Edits to an antibody Fv directed at a putative Fis-like DNA-binding protein

The starting design was a 226-residue antibody Fv, modelled against two helices and the intervening loop of a putative bacterial Fis-like DNA-binding protein. All structures and outcomes described here were predicted by computation, and none was tested experimentally.

Target: MKRSNELSDCVKRSLERYFKDMDGEKPTSIYEMVLKNIEKPMIETVLGKAAGNLSLASQMLGVTRNTLRKKMQQLRIKG

Starting design: VH: EVQLVQSGAEVKKPGSSVKVSCKASGYTFTKRYIHWVRQAPGQGLEWIGYINPKNGDTKYAQKFQGRVTLTSDKSTSTAYMELSSLRSEDTAVYYCARLTNTPTEPEVWGQGTTVTVSS VL: DIQMTQSPSSLSASVGDRVTITCRASEHIIFLLSWYQQKPGKVPKLLIYNINFLAEGVPSRFSGSGSGTDFTLTISSLQPEDVATYYCQHKQDHVITFGQGTRLEIK

Co-folded model of the target and the binder:
């Protein structure tokens, strides 16, 4: 019985395509690249559900308000 | 230091061909693809194609199919672009480049080769 | 082939202004979206790779953002040396597509 999920399969397929397009370059920073790609839509979606309320969004994300604010700056999320 | 050094400027007549060279140094030539890009006066960047020097694999932009040939010579670490059936619209600066998608290797462009097609 | 459309085609701004240039792709892009700066008579220079990673030696006033089909290059405080043409670029199946370019000038 296959126990994969759509999110994990998407990450795998996306990375496989990324490796194919490296033109012989050896990539680094894959961890950060994937995190930035996922964290931005995750935070934007939660901010939308929280109607821009940083305290509520931070609670929903399970991080401190200060952490959320730092990530929003790093990811260039308007808030 | 990684360098891509291109051949000198060319003046060509319509209907002829041009072959531009791109000599690589400072890295293992067969480990990285070489891309070719051109830019007509006052215009944007236009991708022509790539070559994988390791095995000779190429791909060309659809606009150049049938007119462009990319080759390389492992023994001299040199890539070549040949464009045939030249027209005035082919007047441009032609670049070779070793492109990068990581912070660990610099992206390197050749200095460019001006090709002027005029009668 | 993916088409890349930039807007605006040109713009003028004052030193210190926040400048935003957009790039829209005809298909979804996951990772391989880059921004280039080209000054007259110079080769293109990589500014941003993988959507939002700053290339080595590039000032922190440059940033990239976006996802899916809509991407943005931002200059937080325009400097005189930022006068250039800017290009977005995507790679898929080794094929490279450039946007048509955005020419940036100082008022």
């Amino acid at each position: 019985m296959k126990r994969s999920n759509e999110l994990s399969d998407c990450v795998k397929r996306s990375l496989e395509r990324y490796f194919k397009d490296m033109d012989g370059e050896k990539p680094t920073s894959i961890y950060e690249m994937v995190l930035k790609n996922i964290e931005k839509p995750m935070i934007e979606t939660v901010l939308g559900k929280a109607a821009g309320n940083l305290s509520l969004a931070s609670q929903m994300l399970g991080v401190t308000r200060n952490t959320l604010r730092k990530k929003m700056q790093q990811l260039r999320i308007k808030g | 230091e990684v360098q891509l050094v291109q051949s000198g400027a060319e003046v060509k007549k319509p209907g002829s061909s041009v072959k531009v060279s791109c000599k690589a140094s400072g890295y293992t030539f067969t480990k990285r693809y070489i891309h070719w890009v051109r830019q007509a006066p006052g215009q944007g960047l236009e991708w022509i194609g790539y070559i994988n020097p390791k095995n000779g694999d190429t791909k060309y932009a659809q606009k150049f199919q049938g007119r462009v040939t990319l080759t390389s010579d492992k023994s001299t670490s040199t890539a070549y672009m040949e464009l045939s059936s030249l027209r005035s619209e082919d007047t441009a600066v032609y670049y070779c480049a070793r492109l990068t998608n990581t912070p660990t290797e610099p992206e390197v462009w050749g200095q460019g080769t001006t090709v002027t097609v005029s009668s | 082939d993916i088409q890349m459309t930039q807007s605006p085609s040109s713009l003028s701004a004052s030193v210190g202004d926040r400048v935003t240039i957009t790039c829209r792709a005809s298909e979804h892009i996951i990772f391989l979206l880059s921004w280039y700066q080209q000054k007259p008579g110079k080769v293109p220079k990589l500014l941003i790779y993988n959507i939002n990673f700053l290339a080595e030696g590039v000032p922190s006033r440059f940033s990239g953002s976006g996802s899916g089909t809509d991407f943005t290059l931002t200059i937080s405080s325009l400097q005189p040396e930022d006068v250039a043409t800017y290009y977005c670029q995507h790679k898929q199946d080794h094929v490279i597509t450039f946007g048509q370019g955005t020419r940036l000038e100082i008022k």

Numbering is sequential along each chain. Binder residues are marked heavy or light, and all others belong to the target. In the target's loop, Asp23 formed a salt bridge with light Lys91 and hydrogen bonds with heavy Arg32, Tyr33 and His35 and light His94, while CDR-H3 bonded to Glu25. Light CDR-L1 and CDR-L2 lay across the helices, with light Phe31 resting on target Leu15, Tyr18, Met33 and Val34. Each mutant was compared with the reference, the best design up to that point, which was initially the starting design.

The heavy p.Arg32Asp/light p.Asp93Arg mutant was predicted to bind less avidly than the reference. Heavy Arg32 had bonded to the backbone of target Asp23 and touched Gly24 and Glu25, whereas aspartate made no lasting contact, perhaps repelled by this acidic loop. Light Arg93 removed a like-charge pairing with target Asp21, but heavy His35 and Thr100 lost their bonds to the loop.

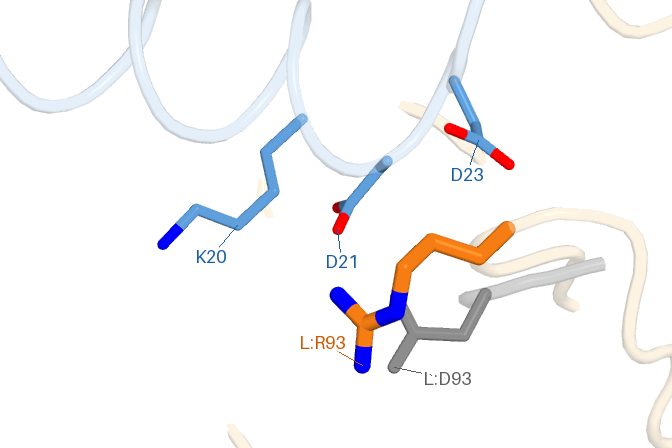
Light p.Asp93Arg near target Lys20, Asp21 and Asp23, with the old binder laid onto the new pose (old side chain gray, new orange, target blue). In every panel, a dashed line is a polar contact in that particular model; a bond that most other predictions lack is treated as absent in the text.

Heavy p.Thr104Asn/light p.Asn50Phe probably made a worse binder. Heavy Thr104, in CDR-H3, had rested on target Thr28, and light Asn50, in CDR-L2, on Met33. An aromatic ring might suit a methionine neighbor, but the mutant could not be placed reliably, so its contacts offered no explanation.

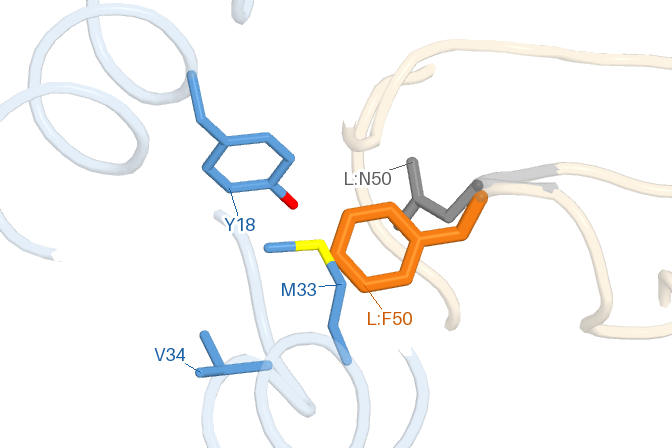
Light p.Asn50Phe laid onto the earlier pose, beside target Tyr18, Met33 and Val34.

With heavy p.Thr104Asn/light p.Asn52Lys in place, the binder was expected to underperform the reference by a wide margin. No dependable pose emerged. Light Asn52 had only grazed target Lys36, and a lysine there may have met electrostatic repulsion, although the heavy edit could also have contributed.

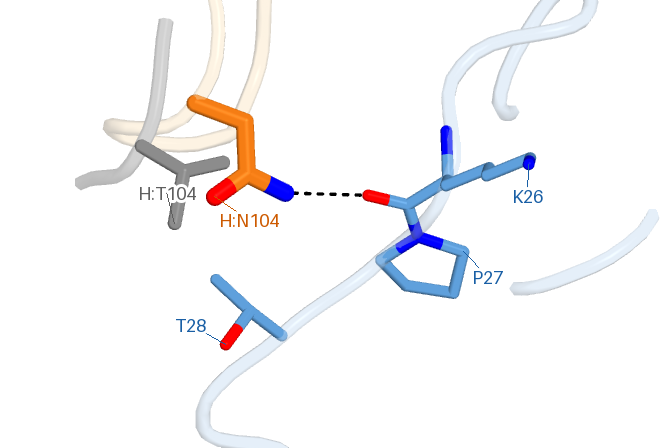
Heavy p.Thr104Asn with target Lys26, Pro27 and Thr28.

Light p.Phe53Lys/p.Asp93Asn greatly weakened predicted binding and left the pose uncertain. Light Phe53 had covered target Glu32, Met33 and Lys36, a surface that a flexible, charged lysine would plausibly cover less well. Any benefit from neutralizing light Asp93 beside target Asp21 was not enough to compensate.

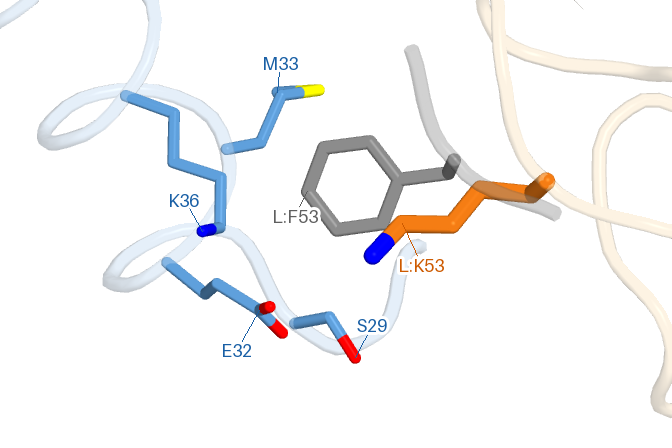
Light p.Phe53Lys with target Ser29, Glu32, Met33 and Lys36.

Light p.Asn50Ser/p.Asp93Phe sharply weakened modelled binding to the target. Serine shortened the side chain facing target Met33, and phenylalanine added bulk to CDR-L3 where its backbone had bonded to Asp21. Without a credible pose, the cause remained open.

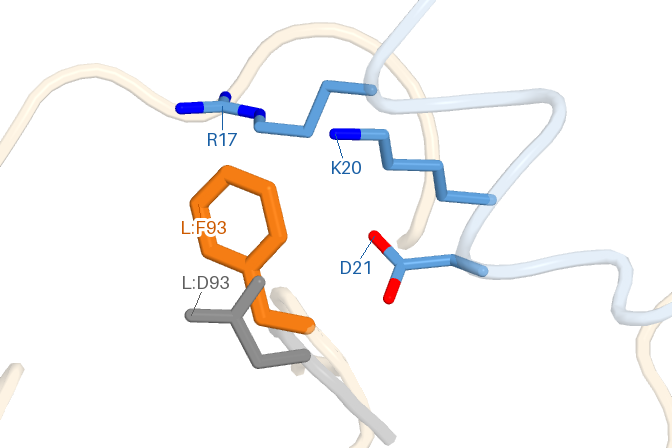
Light p.Asp93Phe with target Arg17, Lys20 and Asp21.

Once light p.Leu32Thr/p.Asn52Leu was introduced, the predicted interaction strengthened. Light Leu52 lay against target Lys36, Asn37 and Lys40, where asparagine had hardly reached the helix; leucine probably suited the hydrocarbon stems of those lysines. The smaller light Thr32 kept target Tyr18 but gave up Asp21 and Met22. CDR-H3 also shifted, with the heavy Asn101 backbone bonding to Tyr18 and heavy Pro103 reaching Ser29. Neither edit was tested alone, and both were carried into the new reference.

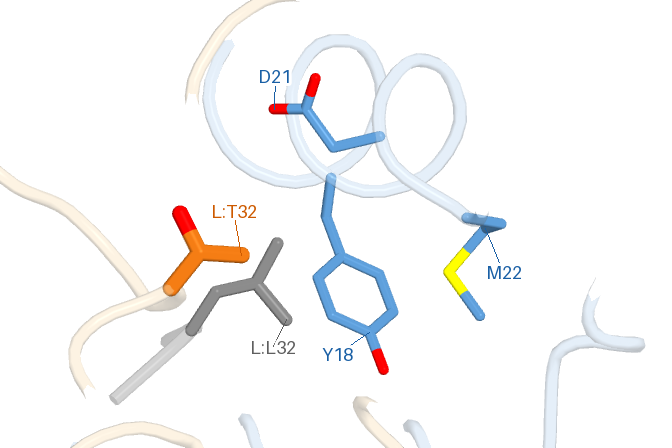
Light p.Leu32Thr with target Tyr18, Asp21 and Met22.

The heavy p.Thr104Leu/light p.Lys91His mutant was expected to bind far less avidly than this reference. Light Lys91 had paired with target Asp23 and bonded to the Asp21 backbone, but histidine, shorter and mostly uncharged, scarcely reached either. That loss likely outweighed the contact that heavy Leu104 added with target Lys26.

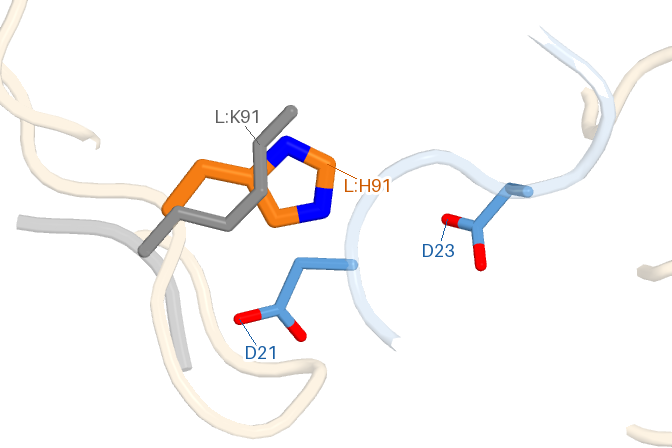
Light p.Lys91His with target Asp21 and Asp23.

Heavy p.Thr102Ile/light p.Leu52Arg probably made a much worse binder. Heavy Thr102 had bonded to target Glu25 through both backbone and hydroxyl, whereas isoleucine merely leaned on Glu25 and Pro27. Light Arg52 touched only target Lys36, bringing positive charge to an already basic patch. Either change could have been costly.

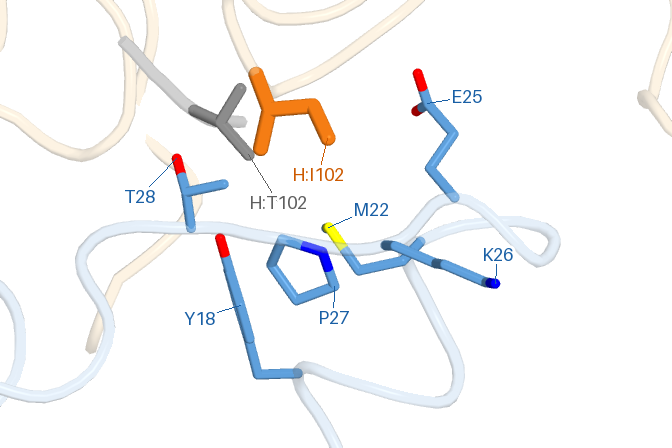
Heavy p.Thr102Ile with target Tyr18, Met22, Glu25, Lys26, Pro27 and Thr28.

With heavy p.Arg32Asn/light p.Asn50Gln in place, the binder fell far short of the reference in prediction, and no reliable pose was found. Heavy Arg32 had lain along target Gly24 and Glu25, while light Asn50 had touched Met33 and bonded through its backbone to Asn37. The edits removed a positive charge near the acidic loop and lengthened a helix-facing side chain, but their effects could not be separated.

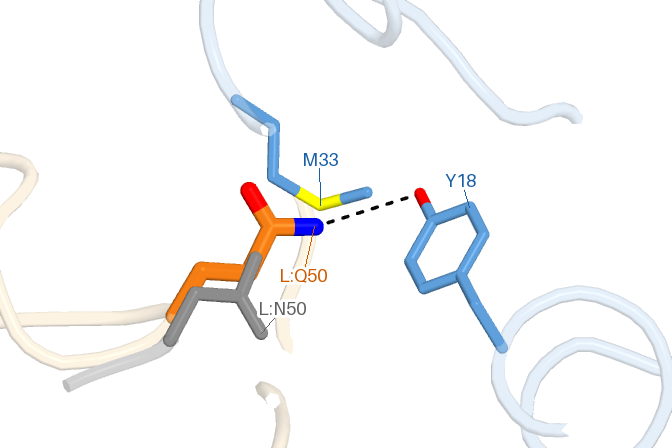
Light p.Asn50Gln with target Tyr18 and Met33.

Heavy p.Pro103Tyr/light p.Leu52Lys severely weakened predicted binding, again without a trustworthy pose. Heavy Pro103 had sat on target Thr28 and Ser29, and its ring may have helped to shape CDR-H3. Lysine at light position 52 once more put positive charge near target Lys36 and Lys40.

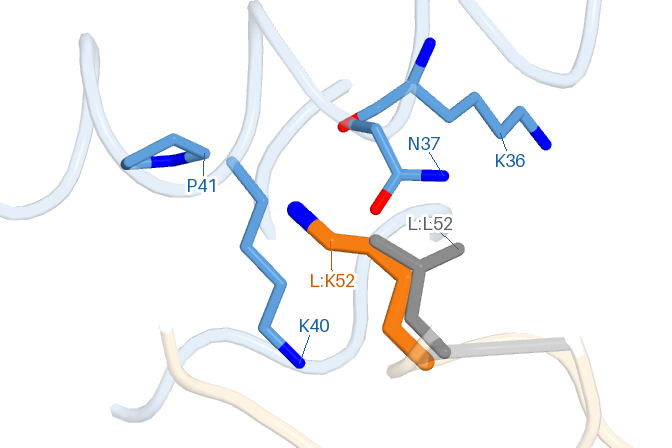
Light p.Leu52Lys laid onto the earlier pose, beside target Lys36, Asn37, Lys40 and Pro41.

Heavy p.Lys31Ser/p.Arg32Asp was predicted to weaken binding to the target greatly. Heavy Lys31 had only brushed target Asp23 and Gly24, but together the edits turned a basic stretch of CDR-H1 acidic. Repulsion from target Asp23 and Glu25 was a reasonable inference, though the pose was too uncertain to show it.

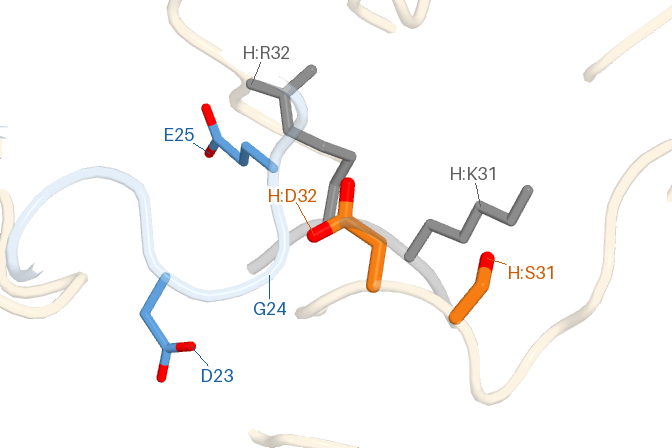
Heavy p.Lys31Ser/p.Arg32Asp with target Asp23, Gly24 and Glu25.

Once heavy p.Tyr33Phe/light p.Leu52Asn was introduced, the modelled interaction weakened. Heavy Phe33 preserved tyrosine's backbone bond and packing with target Asp23. The restored light Asn52, however, lost Asn37 and Lys40, and the light Gly64 backbone no longer bonded to Lys40. This pointed to the loss of leucine as the likelier cause, without isolating it.

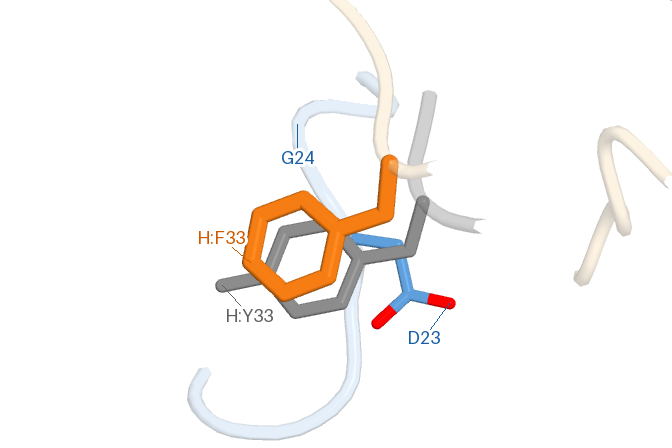
Heavy p.Tyr33Phe with target Asp23 and Gly24.

The heavy p.Arg32Tyr/light p.Thr32Ala mutant was computed to bind less avidly than the reference. Heavy Tyr32 rested on target Asp23 instead of Gly24 and Glu25, and heavy His35 lost its bond to Asp23. Light Ala32 appeared too small to reach target Tyr18, which also lost its bond to heavy Asn101.

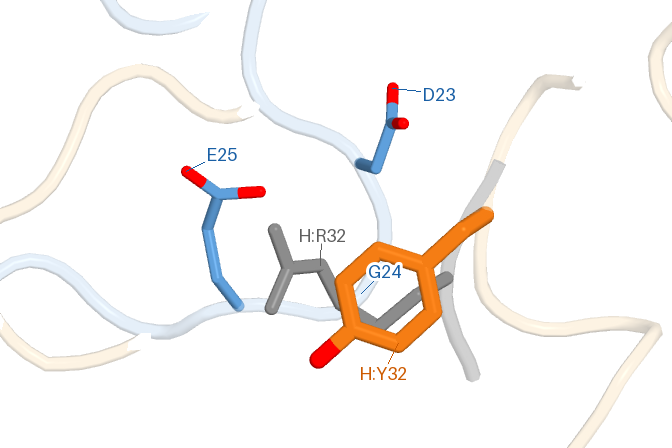
Heavy p.Arg32Tyr with target Asp23, Gly24 and Glu25.

Heavy p.His35Tyr/p.Thr102His probably made a far worse binder. Heavy Tyr35 still bonded to target Asp23, and heavy His102 reached Tyr18, Pro27 and Ser29, but threonine's side-chain bond to Glu25 was gone. Heavy Tyr33 lost its backbone pairing with Asp23, and light Lys91 its packing on Asp21 and Asp23. The larger side chains may have gained contacts at the expense of the loop's fit.

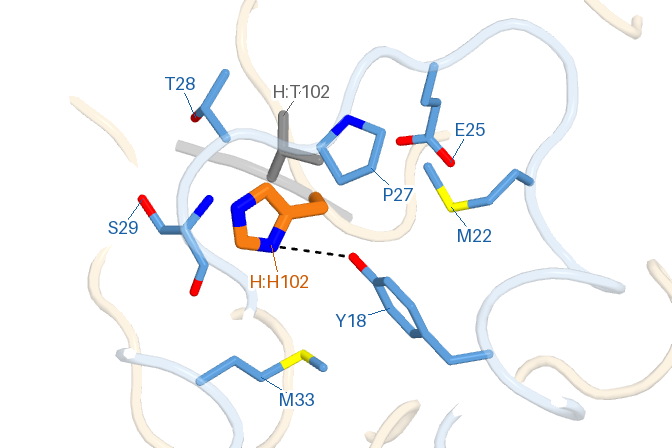
Heavy p.Thr102His with target Tyr18, Met22, Glu25, Pro27, Thr28, Ser29 and Met33.

With heavy p.Tyr33Val/light p.Leu52Met in place, the binder was predicted to underperform the reference badly. Heavy Val33 still contacted target Asp23, but their backbone pairing changed and heavy His35 lost its bond. Light Met52 reached only target Lys36, suggesting that leucine's branched shape mattered as well as its hydrophobicity.

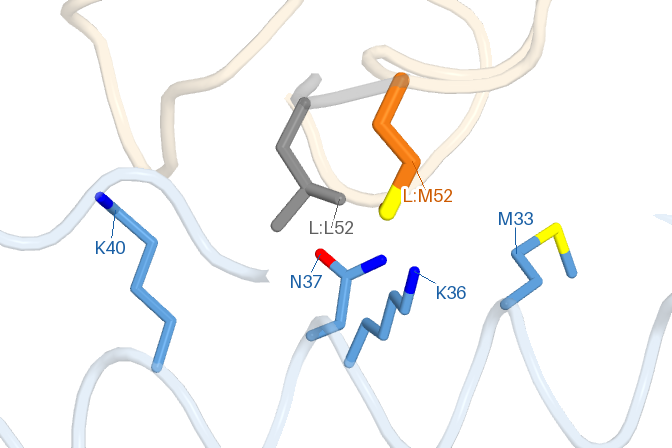
Light p.Leu52Met with target Met33, Lys36, Asn37 and Lys40.

Heavy p.His35Arg/p.Leu99Asp greatly weakened computed binding, and the mutant had no convincing pose. Heavy His35 had bonded to target Asp23, while heavy Leu99 had lain just within reach of Asp23 and Glu25. Arginine, despite its complementary charge, may have been too long, and aspartate added an acid beside acids.

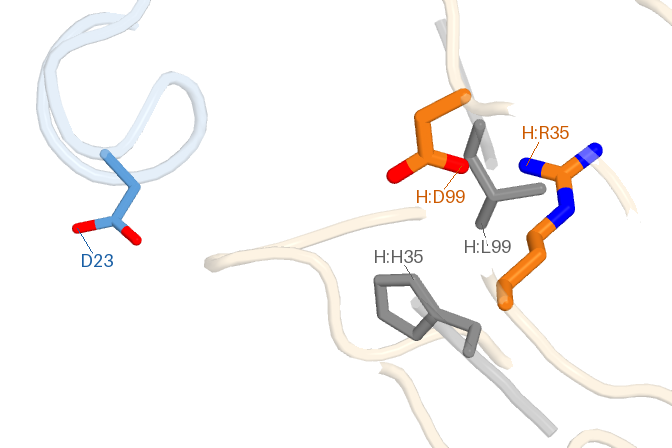
Heavy p.His35Arg/p.Leu99Asp with target Asp23.

Heavy p.Asn101Lys/light p.Ile30Val strengthened predicted binding to the target. Heavy Lys101 kept asparagine's backbone bonds to target Tyr18 and Glu25, added side-chain bonds to the backbones of Tyr18 and Asp21, and lay against Met22. Its amine plausibly suited the exposed carbonyls at the end of that helix. Light Val30 touched target Ser14 as isoleucine had, while light Phe31 exchanged Tyr18 for Leu15. The contacts favored lysine as the explanation, but the edits were tested only together, and both were kept.

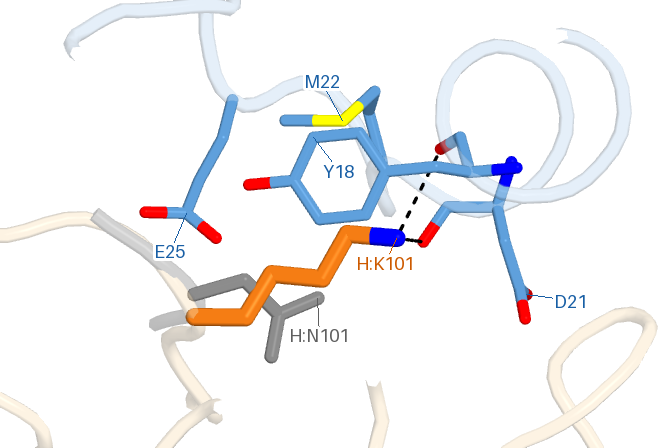
Heavy p.Asn101Lys with target Tyr18, Asp21, Met22 and Glu25.

This mutant was the best design overall, combining heavy p.Asn101Lys with light p.Ile30Val/p.Leu32Thr/p.Asn52Leu. It was predicted to bind far better than the starting design, although its interface was modelled with only moderate confidence.

Final design: VH: EVQLVQSGAEVKKPGSSVKVSCKASGYTFTKRYIHWVRQAPGQGLEWIGYINPKNGDTKYAQKFQGRVTLTSDKSTSTAYMELSSLRSEDTAVYYCARLTKTPTEPEVWGQGTTVTVSS VL: DIQMTQSPSSLSASVGDRVTITCRASEHIVFTLSWYQQKPGKVPKLLIYNILFLAEGVPSRFSGSGSGTDFTLTISSLQPEDVATYYCQHKQDHVITFGQGTRLEIK

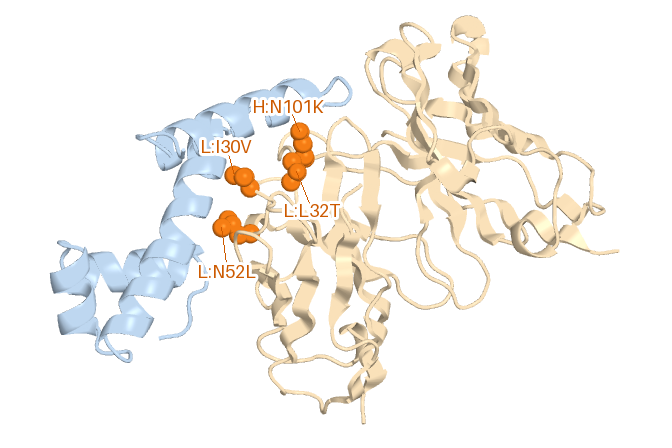
The whole final complex, with the target pale blue, the binder pale orange and the side chains that differ from the start as orange spheres.

Taken together, the predictions favored positive charges and hydrogen-bond donors around the target's acidic stretch from Asp21 to Glu25. Light Lys91, light His94 and heavy His35 held Asp23, with heavy Arg32 and Tyr33 bonding to its backbone. The hydroxyls of heavy Thr100 and Thr102 served Glu25, and heavy Lys101 reached the end of the adjacent helix. On the helices, the predictions favored well-fitted, uncharged side chains: light Phe31 and Phe53 around Met33, a compact light Thr32 on Tyr18, and light Leu52 across Lys36, Asn37 and Lys40.

They disfavored new acids near the target's loop, positive charge at light position 52, bulkier residues at heavy positions 35 and 102, and the loss of heavy Arg32 or light Lys91. Every mutant that replaced light Asn50 or Asp93 also fared worse, even though the latter had begun beside a like charge. Because all edits came in pairs, these preferences remained inferences about individual positions.